The starting design was a nanobody modelled against a universal stress protein from an unclassified Haladaptatus, and it met that target with CDR2, CDR3 and part of its framework.

Target sequence: MRILVAIDSSECSFTALSYALDLYEMGGVELDVVHVTDFKTDATEALVAKAREMLADAGIDTEPEVVTNLGLDTPKASVRVGQRIVELATERGADQIVVGRHGETGMLEKIILGSTSETVVKGAEIPVTVIPA

Starting nanobody: QVQLQESGGGSVQAGGSLKLSCAASGRTISTYSLGWFRQAPGQDREFVATISKSGRTYYADSVKGRFTISRDNAKNTGYLQMNSLKPEDTAVYYCAALEVNEEDDIYDILYWGQGTQVTVSS

Modelled complex:
Amino acid sequence: MRILVAIDSSECSFTALSYALDLYEMGGVELDVVHVTDFKTDATEALVAKAREMLADAGIDTEPEVVTNLGLDTPKASVRVGQRIVELATERGADQIVVGRHGETGMLEKIILGSTSETVVKGAEIPVTVIPA
Amino acid sequence: QVQLQESGGGSVQAGGSLKLSCAASGRTISTYSLGWFRQAPGQDREFVATISKSGRTYYADSVKGRFTISRDNAKNTGYLQMNSLKPEDTAVYYCAALEVNEEDDIYDILYWGQGTQVTVSS
């Protein structure tokens, strides 16, 4: 089973990574960990470093991938990110997508489903697991 | 509303330099982040560089070290200095007004400019 985990700087997305690592430790799972973004910042380096540490603690010697070059037909960033996550899942032959319920960008914990996660759920043709904080 | 007009494009040989300008009207650009994007023939428009309201800059890997984005809020104008140009830099370059959280690495696009052609010959 191949699982695509999409992370950002949100607490929910790192809880999602932790959930996927629990599945990996049960066996029979391959993880692709990605951060989908418009451009790289110092915050990008920090979140990649945190994810790398979590992977290493689980004995995984792969690096989180930063994916850029998003389509600009859609001006809303969260929709572009969600669309790219779905495309990546198809390109990589993922069996499941794992994402956090919402991101840090102006979202409240009481929001049921963030705009990025909504885009992924609507667009994916494979199971999507949405993880709360 | 903000209207954006790019200028300074043209033809140059590889290794040359150009400086693009993005003149804004309608409202001051001091409340927005600015971005430069480009679109080569047959390709999707892609990110080149952004400068925040506070002056922090970020670049696509393909241009880092060669391009410099800047802004002059008093002149309501953004700039892109392009050095060491390569044929793969040939594209229409677009200025954009953006909403960016500096702790996040994504942007909402508010306004596009009209574009200016840059052609780099080998």
């Amino acid at each position: 089973m191949r699982i695509l985990v999409a992370i950002d700087s949100s607490e929910c997305s790192f809880t999602a990574l932790s959930y996927a690592l629990d599945l990996y430790e049960m066996g029979g799972v391959e993880l692709d960990v990605v951060h989908v973004t418009d451009f790289k910042t110092d915050a990008t380096e920090a979140l990649v470093a945190k994810a790398r540490e979590m992977l290493a603690d689980a004995g995984i010697d792969t690096e989180p991938e930063v994916v850029t070059n998003l389509g600009l037909d859609t001006p809303k960033a969260s929709v572009r990110v969600g669309q790219r996550i779905v495309e990546l899942a198809t390109e990589r032959g993922a069996d499941q997508i794992v994402v956090g319920r919402h991101g840090e960008t102006g979202m409240l914990e009481k929001i049921i489903l963030g705009s990025t996660s909504e885009t992924v759920v609507k667009g994916a043709e494979i199971p999507v697991t949405v993880i709360p904080a | 509303q903000v209207q954006l007009q790019e200028s300074g494009g043209g033809s140059v040989q590889a290794g040359g330099s150009l400086k693009l300008s993005c003149a804004a009207s309608g409202r001051t650009i001091s409340t927005y982040s600015l971005g430069w994007f480009r679109q080569a023939p047959g390709q999707d428009r892609e990110f080149v560089a952004t400068i925040s309201k506070s002056g922090r800059t970020y670049y696509a890997d393909s241009v880092k070290g060669r391009f410099t984005i800047s802004r002059d809020n008093a002149k309501n104008t953004g700039y892109l200095q392009m050095n060491s140009l390569k044929p793969e830099d040939t594209a229409v370059y677009y200025c954009a007004a953006l909403e960016v959280n500096e702790e996040d690495d994504i942007y909402d696009i508010l306004y596009w400019g009209q574009g200016t052609q840059v052609t780099v010959s080998s």

Numbering is sequential along each chain, not an antibody scheme. The nanobody's Phe47, Thr50 and Tyr107 surrounded target Phe39, while its Tyr58 and Arg56 met the following stretch, Lys40 to Asp42. On another patch, nanobody Arg45 and Trp112 lay against target Leu72, and Ile106 and Asp108 reached the helix beginning around Ala77.

All structures, and all judgments of whether binding rose or fell, were computed rather than measured. Each mutant was built on and compared with the best design so far, which I call the template. Replaced residues are always the nanobody's, and the residues they touch are the target's.

The first mutant combined I106S and I109K. Ile106 had rested on Ala77 and Val81, and Ile109 had grazed Pro75. The pair was likely a major setback. No reliable pose emerged, perhaps because polar side chains were poor partners for these nonpolar surfaces.

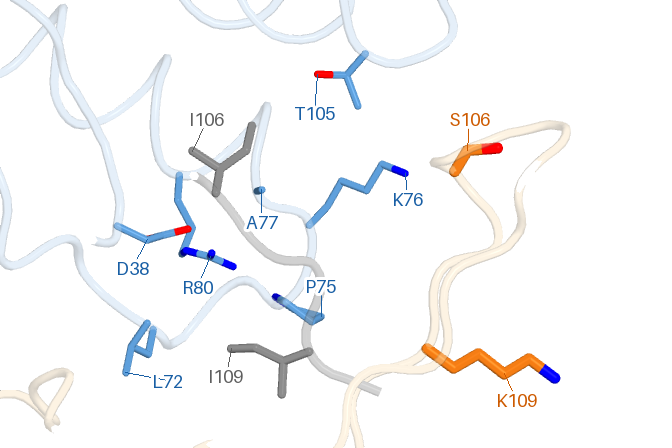
I106S and I109K overlaid on the template's pose near Pro75 and Ala77, with old side chains gray, new ones orange and target residues blue. Only one of the repeated predictions is pictured each time, with dashes for its possible hydrogen bonds; the text goes by what most predictions agree on, which may be fewer bonds.

Next came V100I and Y107N. Val100 had no steady contact, while Tyr107 lay against Phe39. Predicted binding deteriorated sharply, and the nanobody could not be placed with confidence. Losing an aromatic partner for Phe39 was a plausible cause.

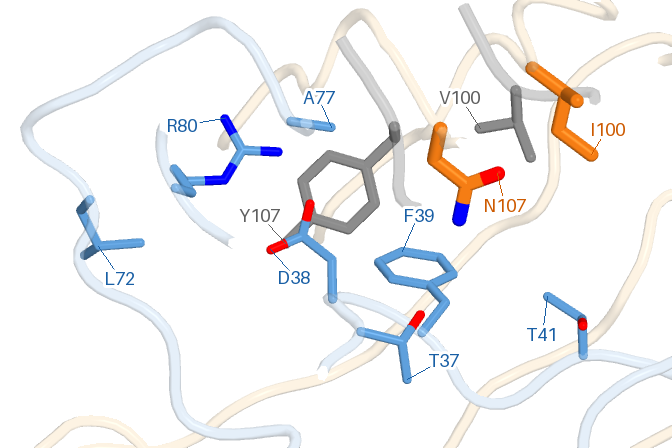
Y107N and V100I near target Asp38, Phe39 and Arg80.

Y58H and I109V changed the tyrosine on Lys40 and Thr41 and the isoleucine beside Pro75. This was probably a much worse binder. It had no dependable pose, and both side chains had shrunk, possibly leaving too little surface to pack.

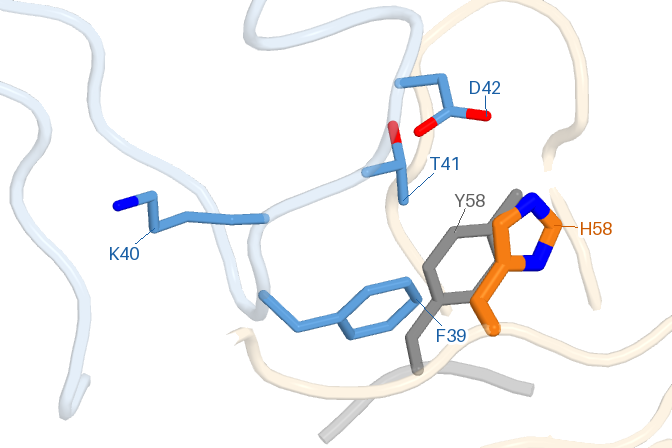
Y58H beside target Phe39, Lys40 and Thr41.

I106M and I109R revisited the isoleucines facing Ala77, Val81 and Pro75. Put simply, the mutant was expected to stick far less tightly. The model found no convincing placement. Methionine is still hydrophobic, so its flexibility or the arginine's charge may have been the trouble.

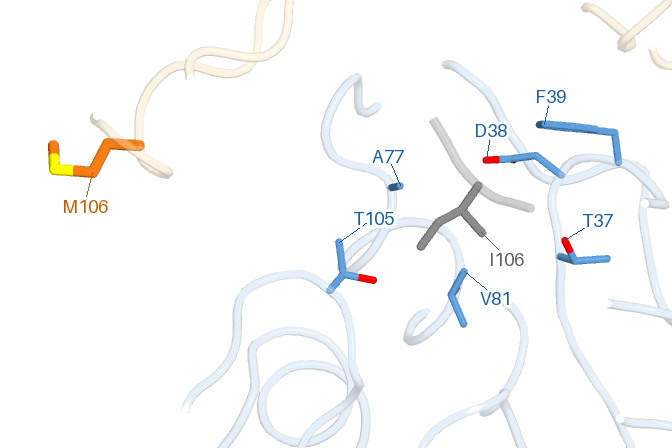
I106M overlaid on the template's pose near target Ala77 and Val81.

Y58F and I109F put phenylalanines at the contact with Lys40 and Thr41 and the light contact with Pro75. They were likely a setback. Phe58 kept its neighbors and added Phe39, while Phe109 reached Leu72 and Arg80 and formed a backbone hydrogen bond with Pro75. These added contacts did not explain the decline.

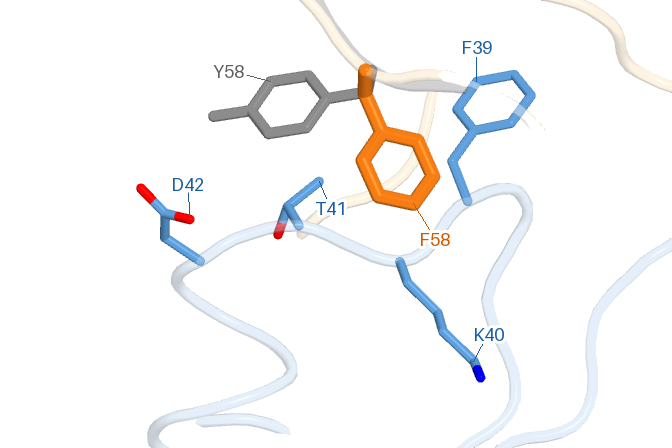
Y58F beside target Phe39, Lys40 and Thr41.

Y107N was then paired with I109M, altering the residues on Phe39 and near Pro75. Computed binding fell steeply against the template, with no trustworthy pose. Two collapses sharing Y107N suggested that the ring mattered, though neither tested it alone.

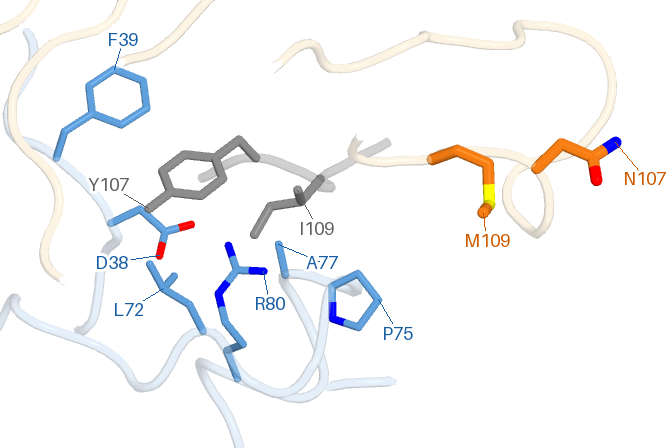
Y107N and I109M overlaid on the template's pose near target Phe39, Leu72 and Pro75.

Y58D and D105N replaced the tyrosine on Lys40 and Thr41 and an aspartate with no steady contact. The result was probably a far weaker binder, and its placement was uncertain. Asp58 offered little packing surface and may have been repelled by nearby target Asp42.

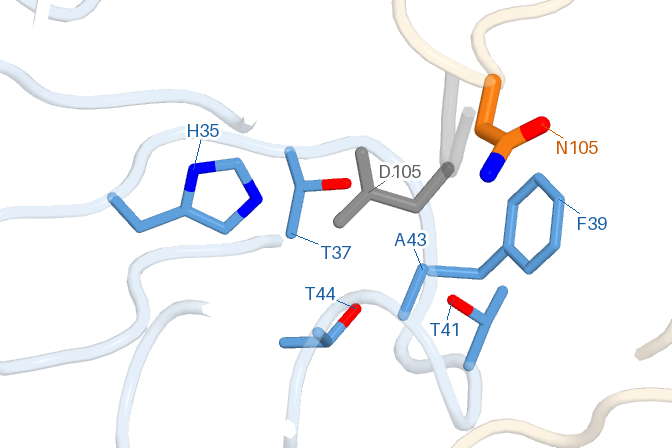
D105N overlaid on the template's pose near target His35, Thr37 and Thr41.

D104G and D105A removed adjacent CDR3 acids, of which Asp104 brushed Ser9 and Asp105 held nothing consistently. The nanobody was predicted to hold on much less tightly, and no clear pose remained. Such sparse contacts could not account for that, though an altered loop shape might.

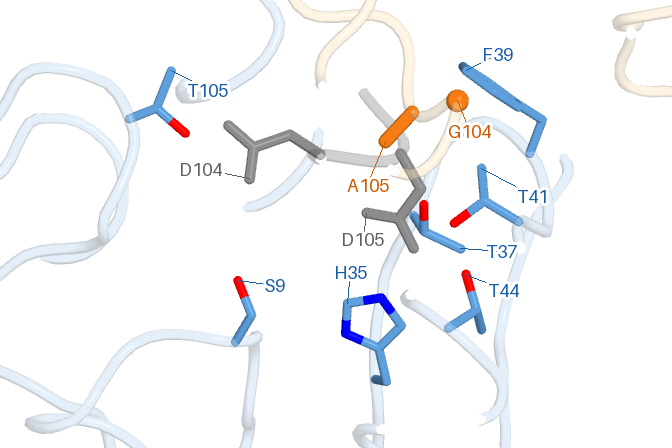
D104G and D105A overlaid on the template's pose near target Ser9, Thr37 and Phe39.

V100N and D104H changed a valine without a steady partner and that same aspartate near Ser9. This was likely a step backward. Asn100 found no partner either, and His104 only skimmed target Phe39 and Glu104, leaving the cause unclear.

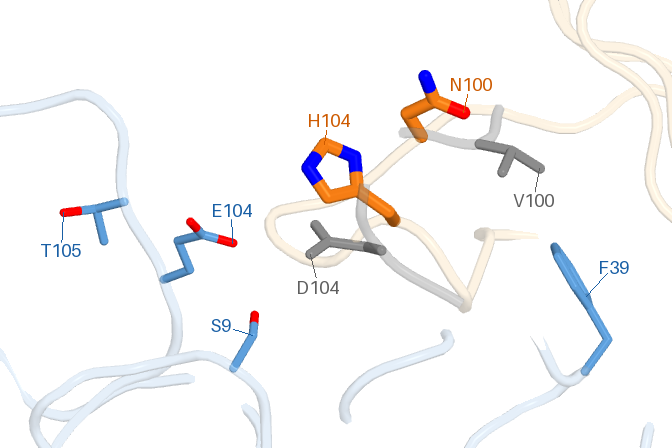
D104H and V100N near target Ser9, Phe39 and Glu104.

T50L and I106L placed leucines where threonine had touched Phe39 and isoleucine had touched Ala77 and Val81. Predicted binding improved, and this mutant became the template. Leu50 stayed on Phe39, while Leu106 added Thr37 and Asp38 to the old contacts. Nanobody Asp105 now packed on Phe39 and hydrogen-bonded to Thr41, although the salt bridge from Arg56 to Asp42 was lost. CDR3 seemed to have seated more fully, but the pair shared the credit.

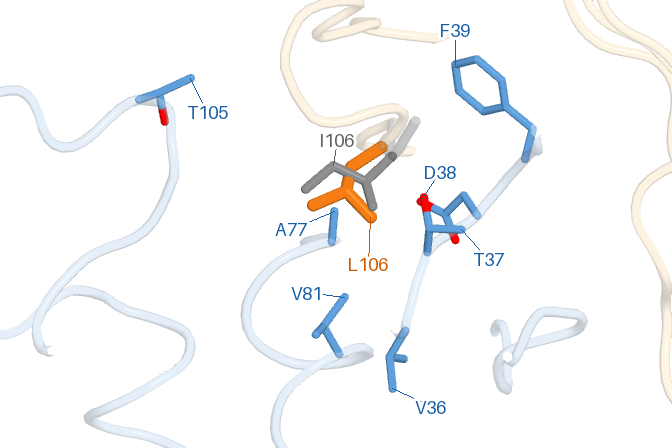
I106L among target Thr37, Asp38, Ala77 and Val81.

Y107I and I109K followed. In the new template, Tyr107 lay against Asp38, Phe39 and Arg80, and Ile109 packed on Leu72 and Pro75, with a backbone bond to the latter. The mutant was probably a worse binder. Ile107 kept its backbone-mediated bonds to Asp38 and Arg80 but no longer packed on Arg80, and Lys109 made no lasting contact. The Arg56 salt bridge returned, but Asp105 lost its backbone bonds along Thr37 to Phe39, suggesting that the loop had loosened.

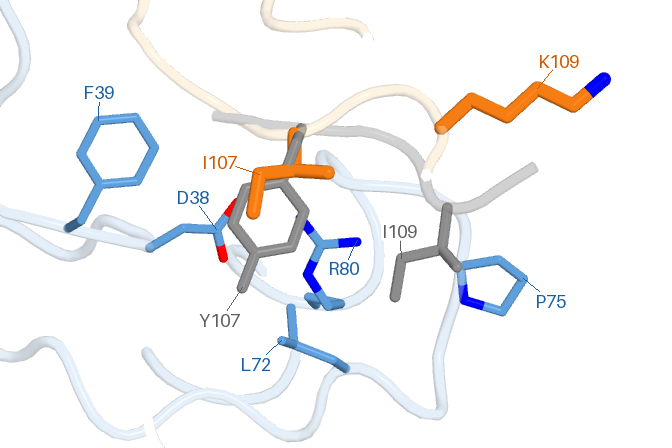
Y107I and I109K near target Phe39, Leu72, Pro75 and Arg80.

L106Y and Y107D changed the leucine between Thr37 and Val81 and the tyrosine on Asp38, Phe39 and Arg80. In short, the mutant was expected to grip far more weakly. No credible pose was found. Tyrosine may have been too bulky at 106, while Asp107 would have brought negative charge toward Asp38.

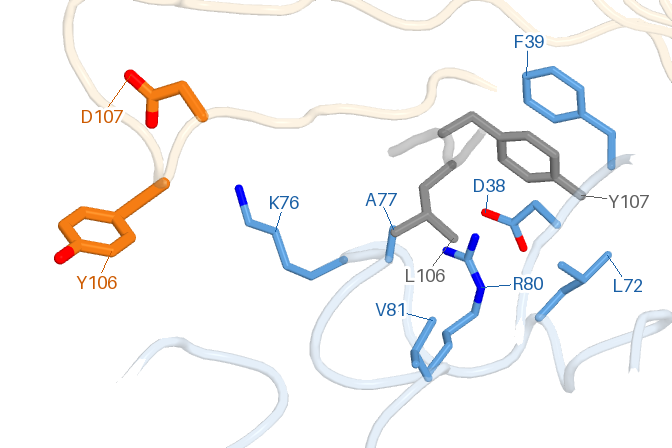
L106Y and Y107D overlaid on the template's pose near target Asp38, Phe39, Arg80 and Val81.

L50V and E103L replaced the leucine on Phe39 and a glutamate that grazed target Ser9 and Glu104. They were likely an improvement, and both were carried forward. Neither new residue made a steady contact. Removing an acid near target Glu104 may have eased repulsion, but the contacts gave no firm explanation.

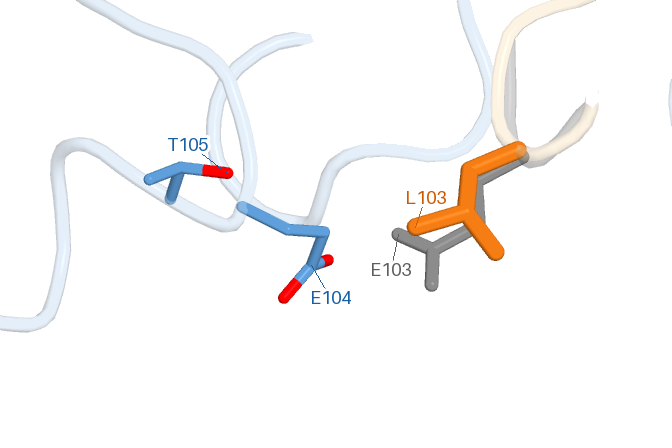
E103L near target Glu104 and Thr105.

Y58F and I109L were conservative replacements at the tyrosine, now on Phe39 and Thr41, and the isoleucine on Leu72 and Pro75. Modelled binding declined relative to the template. Both kept their partners, but nanobody Asp61 lost its salt bridge with Lys40, and Val100 and Asp105 no longer packed on Phe39. A small shift of the whole interface could have been responsible.

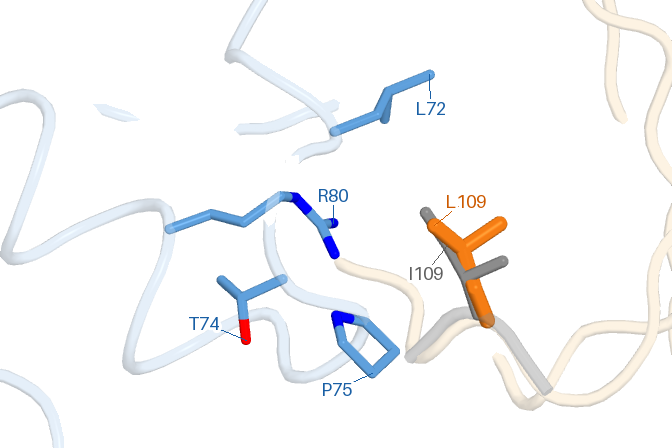
I109L near target Leu72, Pro75 and Arg80.

L106I alone restored the original residue where leucine touched Thr37, Asp38, Ala77 and Val81. It probably made a poorer binder. Ile106 missed Val81, and nanobody Asp105 moved from Thr41 toward His35 and Thr37. This isolated a preference for leucine, whose branch point sits farther from the backbone and may have bridged the gap better.

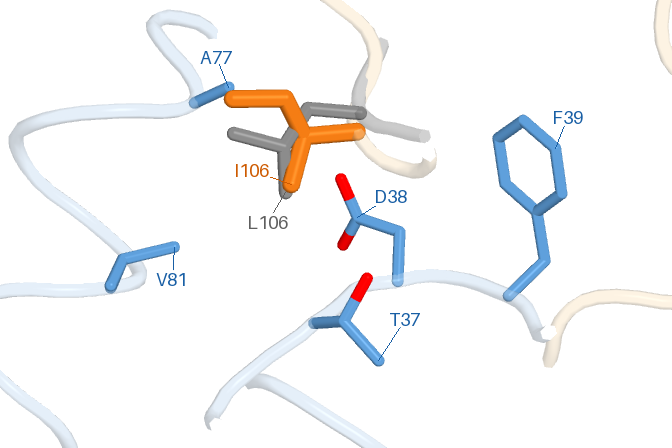
L106I among target Thr37, Asp38, Ala77 and Val81.

Y58W and D108Q altered the tyrosine on Phe39 and Thr41 and an aspartate that formed a salt bridge with Lys76 and a hydrogen bond to the backbone of Ala77. Put plainly, the predicted hold was far weaker, with no reliable pose. Glutamine could not supply the charge, and tryptophan may have crowded its site.

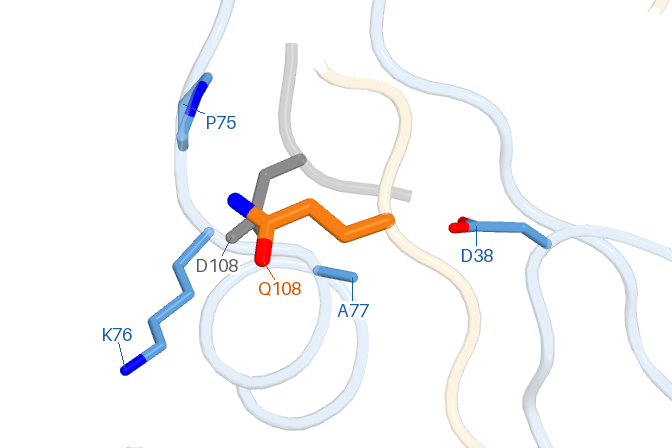
D108Q near target Lys76 and Ala77.

D105G removed a side chain that packed on Phe39 and Thr41 and hydrogen-bonded to Thr41, at a position whose backbone bonded to Thr37, Asp38 and Phe39. It was likely an improvement and was kept. Gly105 preserved those backbone bonds, nanobody Glu102 gained one to Thr41, and Arg56 recovered its salt bridge with Asp42. Ile109 slipped off Leu72, and nanobody Asp104 came close to the like-charged Asp8. Glycine's small size and flexibility may have let the main chain settle more comfortably.

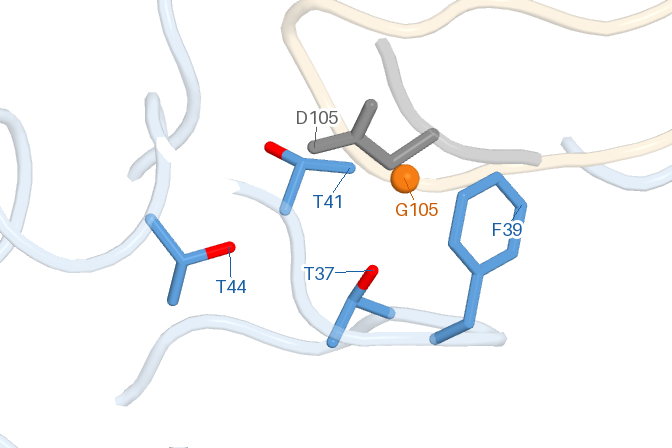
D105G beside target Thr37, Phe39 and Thr41.

That mutant was the best overall, carrying T50V, E103L, D105G and I106L. It had a confidently modelled interface and was predicted to bind far better than the start.

Final nanobody: QVQLQESGGGSVQAGGSLKLSCAASGRTISTYSLGWFRQAPGQDREFVAVISKSGRTYYADSVKGRFTISRDNAKNTGYLQMNSLKPEDTAVYYCAALEVNELDGLYDILYWGQGTQVTVSS

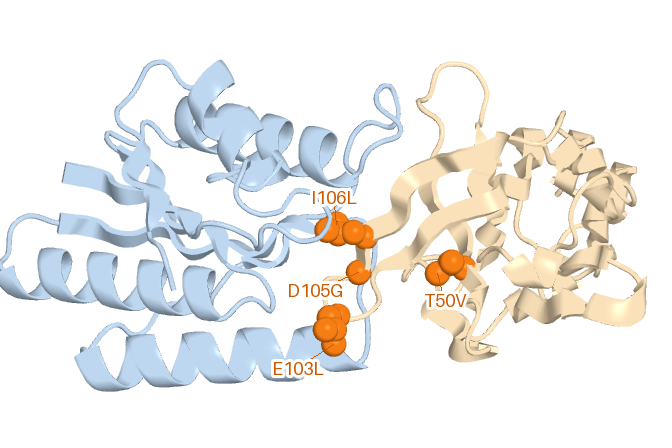
The final complex, with the target pale blue, the nanobody pale orange and side chains that differ from the start as orange spheres.

For this target, the predictions favor a CDR3 backbone hydrogen-bonded along Thr37 to Phe39, with glycine preferred over aspartate at nanobody position 105, and leucine over isoleucine at 106 to reach Ala77 and Val81. They favor surrounding target Phe39 with aromatic and nonpolar side chains, here Phe47, Val50, Tyr58, Val100 and Tyr107, and covering Leu72 and Pro75 with residues such as Phe37 and Ile109. At the edges, nanobody Arg56, Asp61 and Asp108 supplied opposite charges for target Asp42, Lys40 and Lys76, and Asp104 hydrogen-bonded to Ser9.

The predictions argue against small polar residues at 106 or 107, positive charge at 109, and giving up Tyr58, Asp104 or Asp108. Those warnings all came from paired replacements, so they are less certain than the preferences for Gly105 and Leu106.